Student: The target is flavodoxin from Eubacteriales, with this sequence: MKILIVFYSLEGHTKFVADVIREELDCDLLQLKPEKEIPKTGIAKFFLGGKSAIFNEKPSLKNQIPNLNGYDTIFIGTPIWAGRYTPSINTFISENKIKEKNVAFFACHGGGGSKKCFDKLQDVLKDNTILGTIDFVDSEDETEKREKVKQWISSIKIFK

The starting minibinder is: QKSFISEEEYNEFKSEFKSFLREYQKVGEESIEEVAYDFLGDIVYYIGSKELAKRLIREVLEELQ

Modelled complex:
């Protein structure tokens, strides 16, 4: 079984979860890096992030994307912006044909939006087997986040 | 860790949020009420209060009617 974790992280919350998953499963990481990043602070970050997600923007990525045929399982990790996955994730999904794979989703948010975000991810990746989803509130304690990841991974049959 | 403590910052946020929702309404498939509440978690992150975030959303939606 070959596992890739693909994720975007602006403020480090999604990266932390990705790193914890890697500790449990010994998988490869791909952190998406847009050519032009939004500001990390202020009201501009709020509206540029939310607007770009709602309008389904697809920024160019700096990354060299590996050949996905080598992976049978892909984790997709994203912050939730205005109830949606982020534009970098949108670019990745749109530019790479992902089908007939196992996929799992994880997301981080300030206080909501996971259902809509996961519904949209499940819809756009419906040609795959959806292993599960998990969300984290950014303010959750790191020890609690680690335990949640461990229990989530143990609940997925193909990892037993 | 609230980021909105002044009346000026609050009013600037409201003005920009209204402007965004007006633009969305022209081309969007979802109601501006649904879209405004999609931002609830983001607003809670900046304001630090779910009650205040909901109030701000209600004020914006009322002012757009």
């Amino acid at each position: 079984m070959k596992i890739l974790i693909v994720f975007y992280s602006l403020e480090g919350h999604t990266k932390f979860v990705a790193d914890v998953i890697r500790e449990e499963l010994d998988c490869d990481l791909l952190q998406l890096k847009p050519e032009k990043e939004i500001p990390k602070t202020g009201i501009a970050k709020f509206f540029l992030g939310g607007k770009s997600a709602i309008f389904n923007e697809k920024p160019s990525l700096k990354n060299q994307i590996p050949n996905l045929n080598g992976y049978d399982t892909i984790f997709i990790g994203t912050p939730i912006w205005a109830g949606r996955y982020t534009p970098s994730i949108n670019t990745f999904i749109s530019e790479n044909k992902i089908k007939e794979k196992n996929v799992a989703f994880f997301a981080c948010h300030g206080g909501g939006g996971s259902k809509k975000c996961f519904d949209k991810l499940q819809d756009v990746l419906k040609d795959n087997t959806i292993l599960g989803t998990i969300d984290f509130v950014d303010s959750e304690d790191e020890t609690e986040k680690r335990e949640k990841v461990k229990q989530w991974i143990s609940s997925i049959k193909i990892f037993k | 860790q609230k980021s909105f403590i002044s009346e000026e910052e609050y009013n600037e946020f409201k003005s920009e949020f209204k402007s965004f929702l007006r633009e969305y309404q022209k081309v969007g498939e979802e109601s501006i009420e649904e879209v405004a509440y999609d931002f609830l978690g983001d607003i809670v992150y900046y304001i630090g209060s779910k009650e205040l975030a909901k109030r701000l959303i209600r004020e914006v939606l009322e002012e757009l009617q």

Tutor: Every structure and binding outcome here is a prediction, with no experiment behind it.

Student: What happens with F17L, D38Q and G41S in the binder?

Tutor: Predicted affinity decreases sharply. In the starting design, F17 on helix 1 rests against target F47. On helix 2, D38 forms salt bridges with target R84 and K116, and G41 grazes the target's G110–G112 loop. Losing the charge or crowding that loop could hurt, but the mutant has no reliable modelled pose to show which.

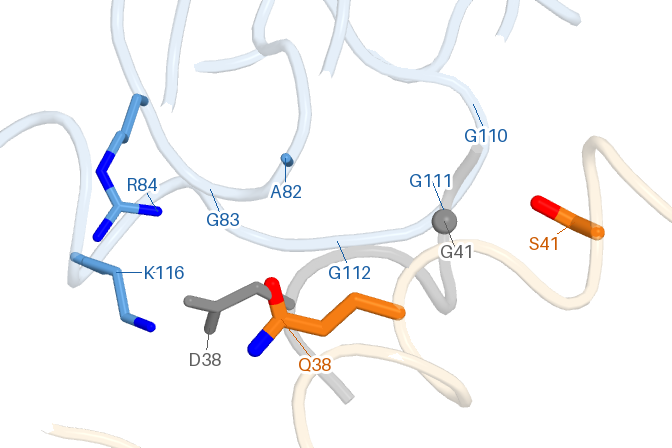
D38Q and G41S near target R84, K116 and G110–G112, with old side chains gray, new ones orange and target residues blue. Each close-up shows one of several predicted models, with close polar atoms joined by dashes; the description keeps to bonds found in a majority of the models.

Student: What about F13L and F20L, both on helix 1?

Tutor: This mutant is predicted to bind more tightly and becomes the current lead. L13 keeps target I43 and F47 but lets go of F46. Position 20 shifts from target K51, I54 and F55 to F47 and K51. Binder E12, E23 and V35 gain contacts, so the smaller leucines may let the helices settle better against this hydrophobic patch.

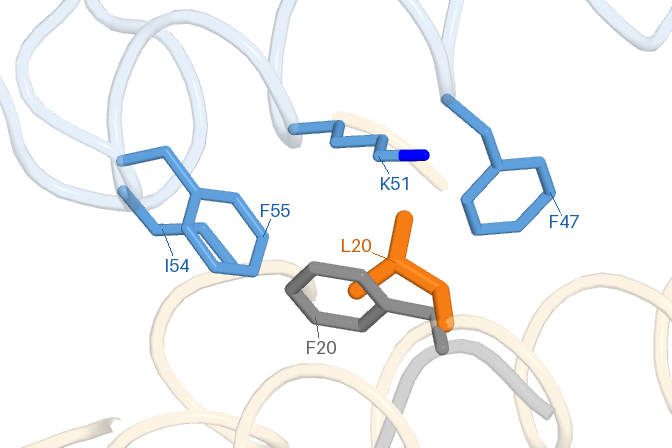
F20L beside target F47, K51, I54 and F55.

Student: Next, E8K and Y24W?

Tutor: The pair is predicted to be deleterious. Position 8 has no consistent target contact with either charge, and W24 touches target I54 and F55 just as tyrosine does. The larger ring gains no partner, while binder E30 loses its salt bridge to target K120.

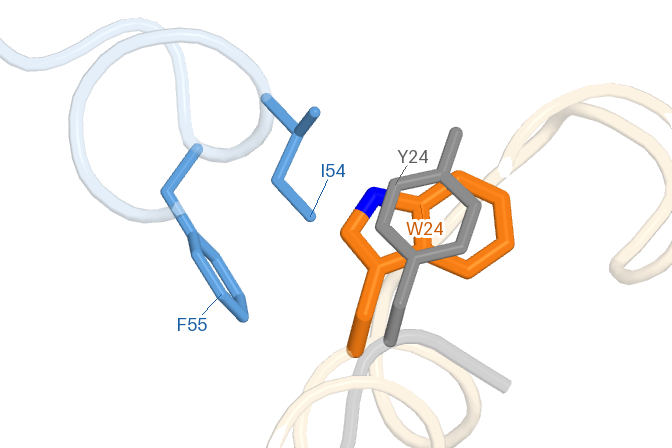
Y24W beside target I54 and F55.

Student: How do F39M and L40A fare on helix 2?

Tutor: The modelled interaction gets much weaker. M39 retains the ring's contacts with target G50, I54 and A82 and adds F46, but binder D38, D42 and Y45 each lose a contact. Position 40 has no lasting target contact either way. A flexible methionine or a small alanine may support the helix less well.

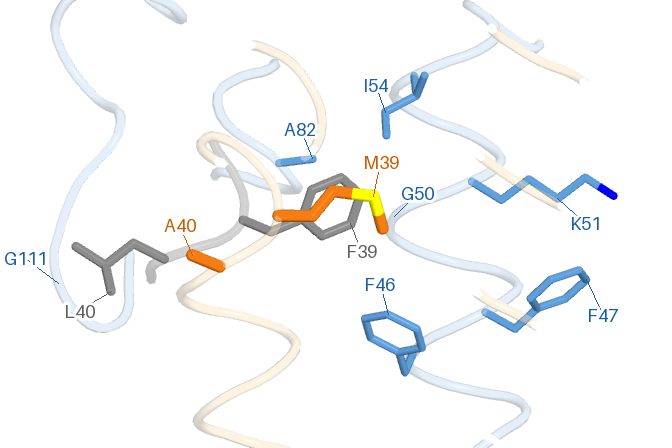
F39M and L40A with target F46, G50, I54 and A82.

Student: And V35E, D38Y and Y46V?

Tutor: They are predicted to destabilize the complex greatly. E35 gives up target I54 and takes over the salt bridges to R84 and K116, while Y38 loses those bridges and a backbone hydrogen bond to target G83. V46 scarcely reaches target G42 and I43, which tyrosine covers. Relocating the charge apparently cannot offset the combined losses.

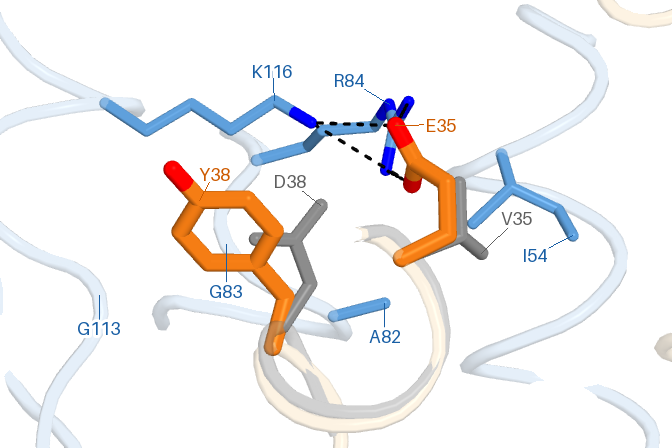
V35E and D38Y near target I54, G83, R84 and K116.

Student: What do E23Q and D42E do?

Tutor: They are predicted to be neutral, so the current lead stays. Q23 replaces a salt bridge to target K51 with a hydrogen bond and leaves F55. The longer E42 still hydrogen-bonds to the backbone of target A82 but loses W81. A few neighbouring contacts shift too. Keeping both polar links may be enough.

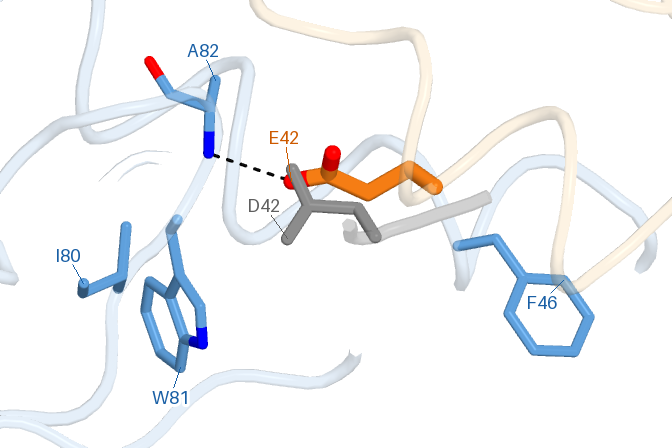
D42E beside target W81 and A82.

Student: How about E23A, E30F and Y45F?

Tutor: Predicted affinity decreases steeply, and no trustworthy pose emerges. In the current lead, E23 pairs with target K51, and the loop residue E30 with target R84, K116 and K120. Y45 hydrogen-bonds to target E11. These edits remove both charges and the hydroxyl at once, so their costs can't be separated.

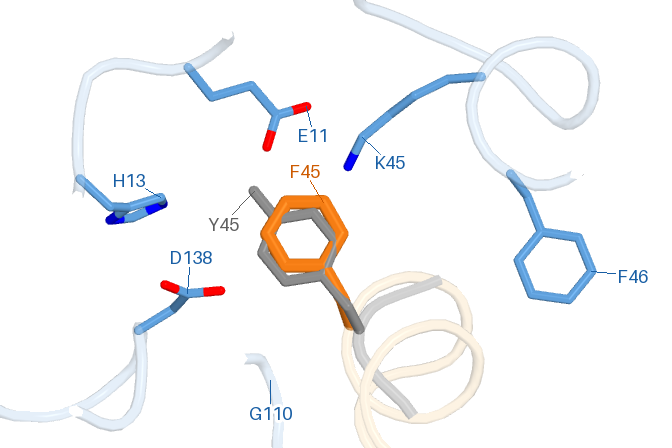
Y45F near target E11, G110 and D138.

Student: Back on helix 1, what about L13Y and V27W?

Tutor: The mutant is predicted to bind more weakly. Y13 reaches the same target residues as leucine, I43 and F47, while W27 only brushes target F55, which valine sits against. Binder Y46 also loses target I43. The added bulk seems to buy no packing.

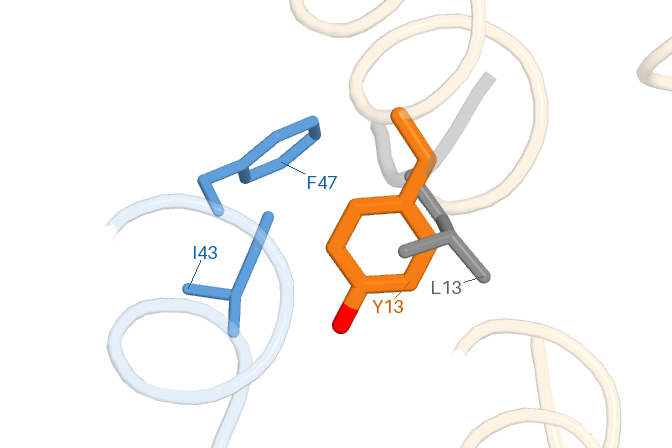
L13Y beside target I43 and F47.

Student: What comes of L13G, F17M and D38P?

Tutor: The combination is predicted to be strongly deleterious. G13 has no side chain to cover target I43 and F47, though M17 still meets F47. P38 keeps only target A82, losing the salt bridges and the G83 hydrogen bond, and binder E34 loses its salt bridge to target K116. Glycine and proline also tend to disrupt helices.

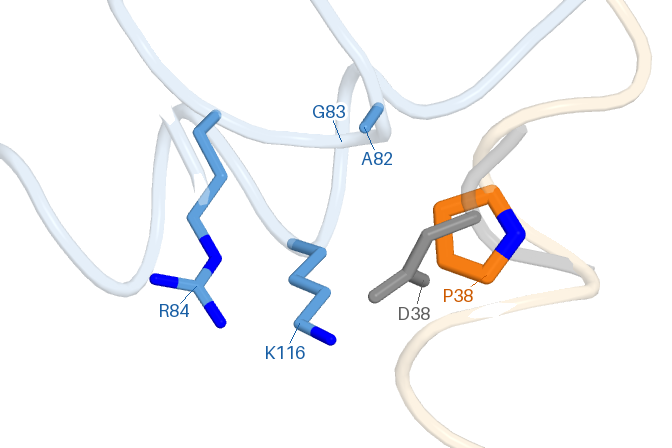
D38P near target A82, G83, R84 and K116.

Student: And I32V with Y45D, on helix 2?

Tutor: Predicted affinity is about unchanged. Position 32 stays off the interface. D45 gives up tyrosine's contacts with target E11, G110 and D138 and puts a negative charge near D138. That looks costly, and the contacts don't explain why it is tolerated.

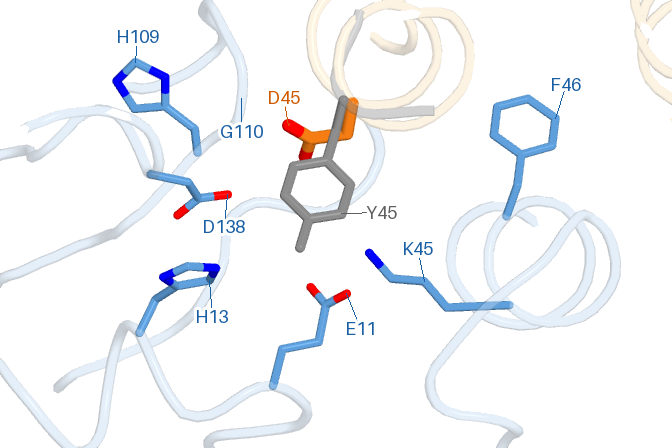
Y45D near target E11, G110 and D138.

Student: What about E23L, V27A and K50R?

Tutor: The modelled interaction gets stronger, and this mutant is the new current lead. L23 gives up the salt bridge to target K51 but offers F55 a nonpolar partner, while A27 largely withdraws from F55. On helix 3, R50 hydrogen-bonds to the backbone of target G111, where lysine has no steady contact. Binder L20 gains target G50, and L13 loses target F47. Both the leucine and the arginine plausibly help, but neither is tested alone.

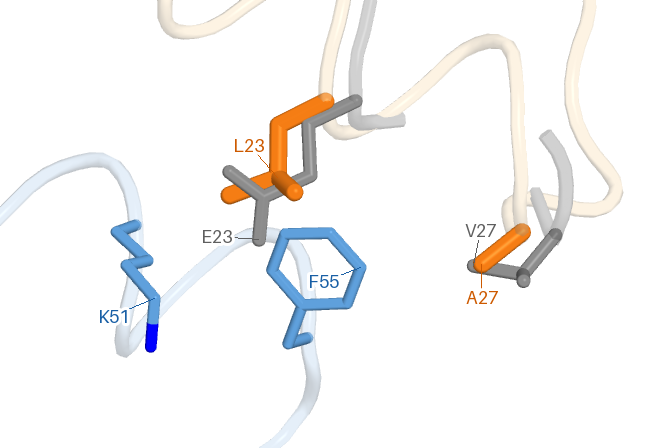
E23L and V27A beside target K51 and F55.

Student: How do F17M and D42I turn out?

Tutor: The mutant is predicted to bind far more weakly, with no dependable pose. In the current lead, F17 and D42 both touch target F46, and D42 also meets W81 and hydrogen-bonds to the A82 backbone. Isoleucine's side chain cannot make that bond, which glutamate preserves, though losing the F17 ring may matter too.

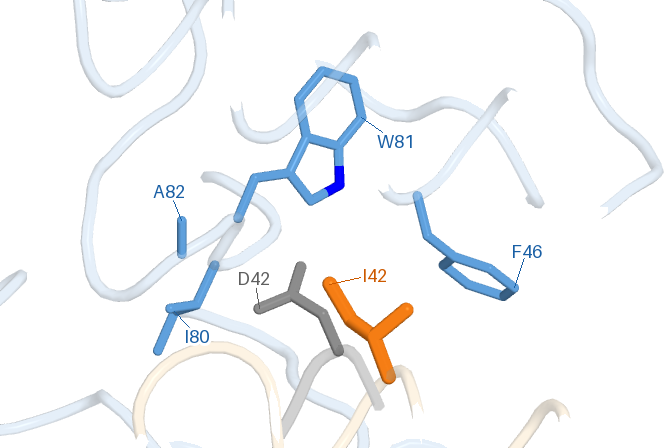
D42I beside target F46, W81 and A82.

Student: Next, D38F and Y46Q?

Tutor: They are predicted to destabilize the complex severely, leaving the binder's placement uncertain. Phenylalanine cannot reproduce D38's salt bridges to target R84 and K116, and glutamine removes the ring lying on target G42 and I43. Every mutant replacing D38 fares much worse, although each carries other edits.

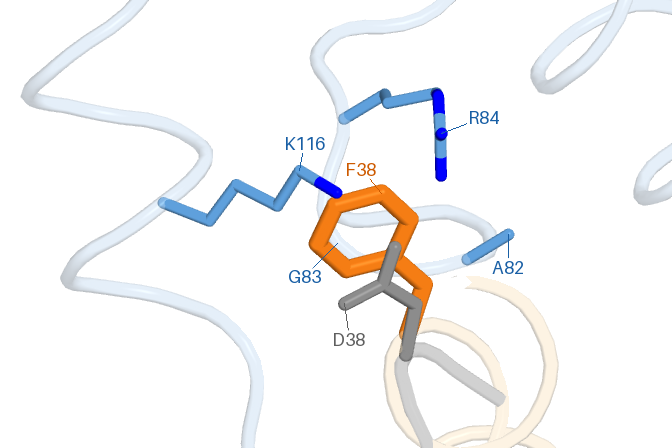
D38F, overlaid on the earlier design's pose, near target A82, G83, R84 and K116.

Student: What happens with L23V and Y24F?

Tutor: Predicted affinity decreases greatly. The shorter V23 loses target F55, while F24 keeps I54 and F55 and adds K51. Binder A27 picks up target F55, but L20 loses target G50 and I54, and E30 its bridge to target R84. Valine's shorter reach or the missing hydroxyl may unsettle this end of helix 1.

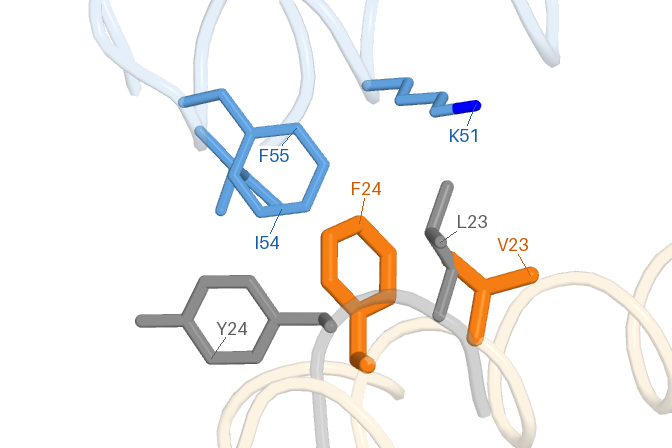
L23V and Y24F beside target K51, I54 and F55.

Student: And E34Y with Y45I?

Tutor: The modelled interaction gets far weaker, and the pose is unresolved. These helix 2 edits remove E34's salt bridge to target K116 and the group with which Y45 hydrogen-bonds to target E11 and H13. Since aspartate is tolerated at 45, losing tyrosine is an incomplete explanation. The lost charge or isoleucine's shape may be responsible.

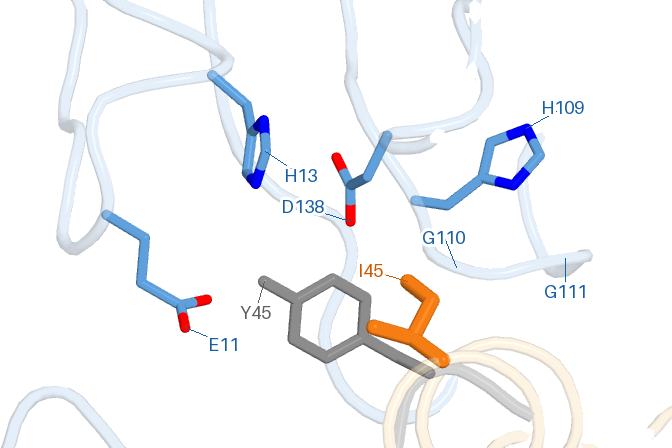
Y45I, overlaid on the earlier design's pose, near target E11, H13, G110 and D138.

Student: What do V44I and E51R do?

Tutor: They are predicted to be beneficial, and the mutant becomes the current lead. On helix 2, V44 only skims target G110, whereas isoleucine's extra carbon lets it nestle against G110 and G111. Glycines leave their backbone exposed for such packing. Position 51 on helix 3 has no stable target contact either way, so I44 is the likelier contributor, though it isn't isolated.

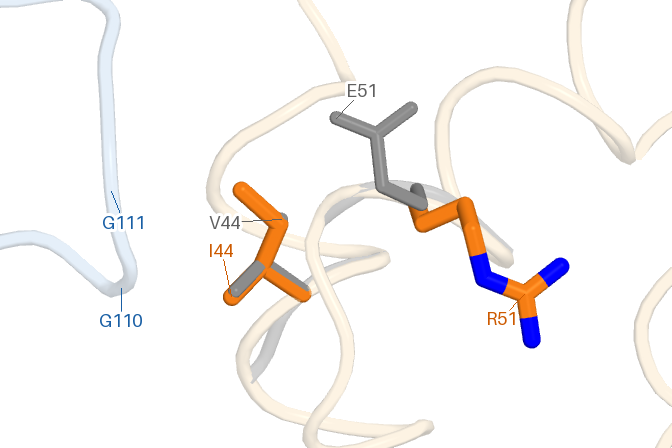
V44I and E51R with target G110 and G111.

Student: How about L20P and I43K?

Tutor: This pair is predicted to be highly deleterious, and no credible pose results. Binder L20 spans target F47, G50, K51 and I54, and binder I43 leans on target F46. Proline probably distorts helix 1, while lysine brings a charge to a hydrophobic contact.

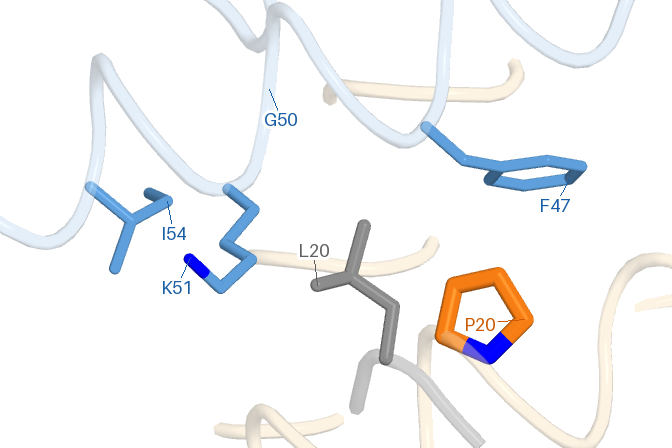
L20P beside target F47, G50, K51 and I54.

Student: What if Y24W is combined with F39M?

Tutor: The mutant is predicted to bind more weakly. W24 again keeps target I54 and F55 without adding a partner. M39 holds target F46, I54 and A82 but loses G50, although binder V35 gains target I54. Phenylalanine's flat ring may fit this surface better.

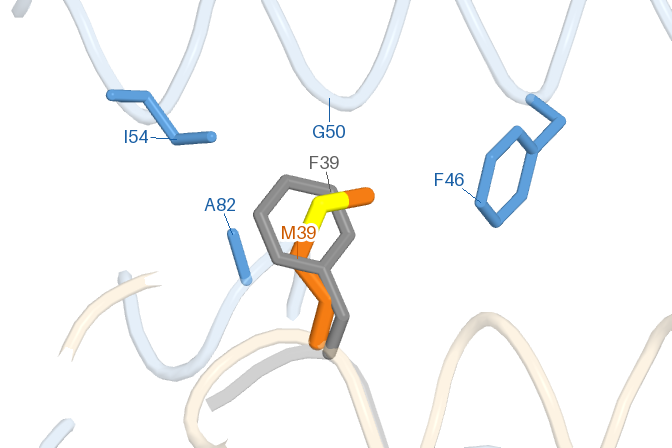
F39M beside target F46, G50, I54 and A82.

Student: And S19A with F39M?

Tutor: Predicted affinity decreases by a large margin. A19, on helix 1, makes only a glancing contact with target F47, where serine has no steady one. M39 again loses target G50, binder V35 gains target I54, and E30 loses its bridge to target K116. All the F39M mutants fare worse, which casts suspicion on methionine, but the contacts don't clearly explain the differing sizes.

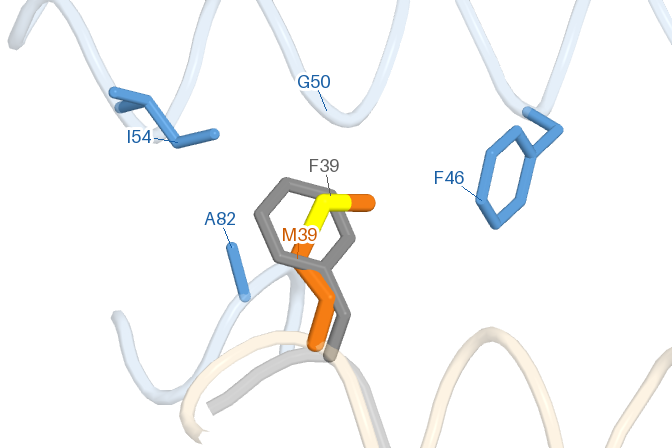
F39M, from the mutant also carrying S19A, near target F46, G50, I54 and A82.

Student: Which design comes out best overall?

Tutor: The current lead, carrying F13L, F20L, E23L, V27A, V44I, K50R and E51R. It has a confidently modelled interface and is predicted to bind far more tightly than the starting design.

Its sequence is: QKSFISEEEYNELKSEFKSLLRLYQKAGEESIEEVAYDFLGDIIYYIGSRRLAKRLIREVLEELQ

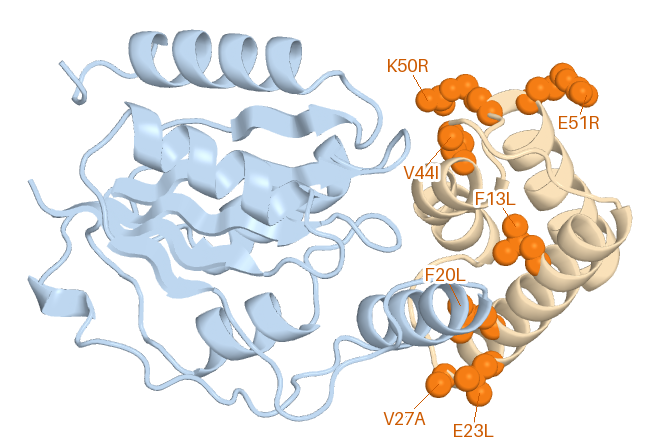
The final complex, with the target pale blue, the binder pale orange and side chains that differ from the start as orange spheres.

Student: So what does this target want from a binder?

Tutor: The predictions favor well-fitted nonpolar side chains over the target's I43, F46, F47, G50, I54 and F55. The binder supplies leucines at 13, 20 and 23, phenylalanines at 17 and 39, tyrosines at 24 and 46, and isoleucine at 43.

They also favor binder acids at 30, 34 and 38, facing the target's basic R84, K116 and K120, and aspartate or glutamate at 42 for the backbone of target A82. The target's G110–G111 loop appears to suit isoleucine at 44 and arginine at 50, while position 45 accepts tyrosine or aspartate.

They disfavor proline or glycine at helical contact sites, tryptophan at 24 or 27, methionine at 17 or 39, lysine at 43, and losing the acids at 30, 34, 38 or 42. Because every mutant combines edits, each preference at a single position remains an inference.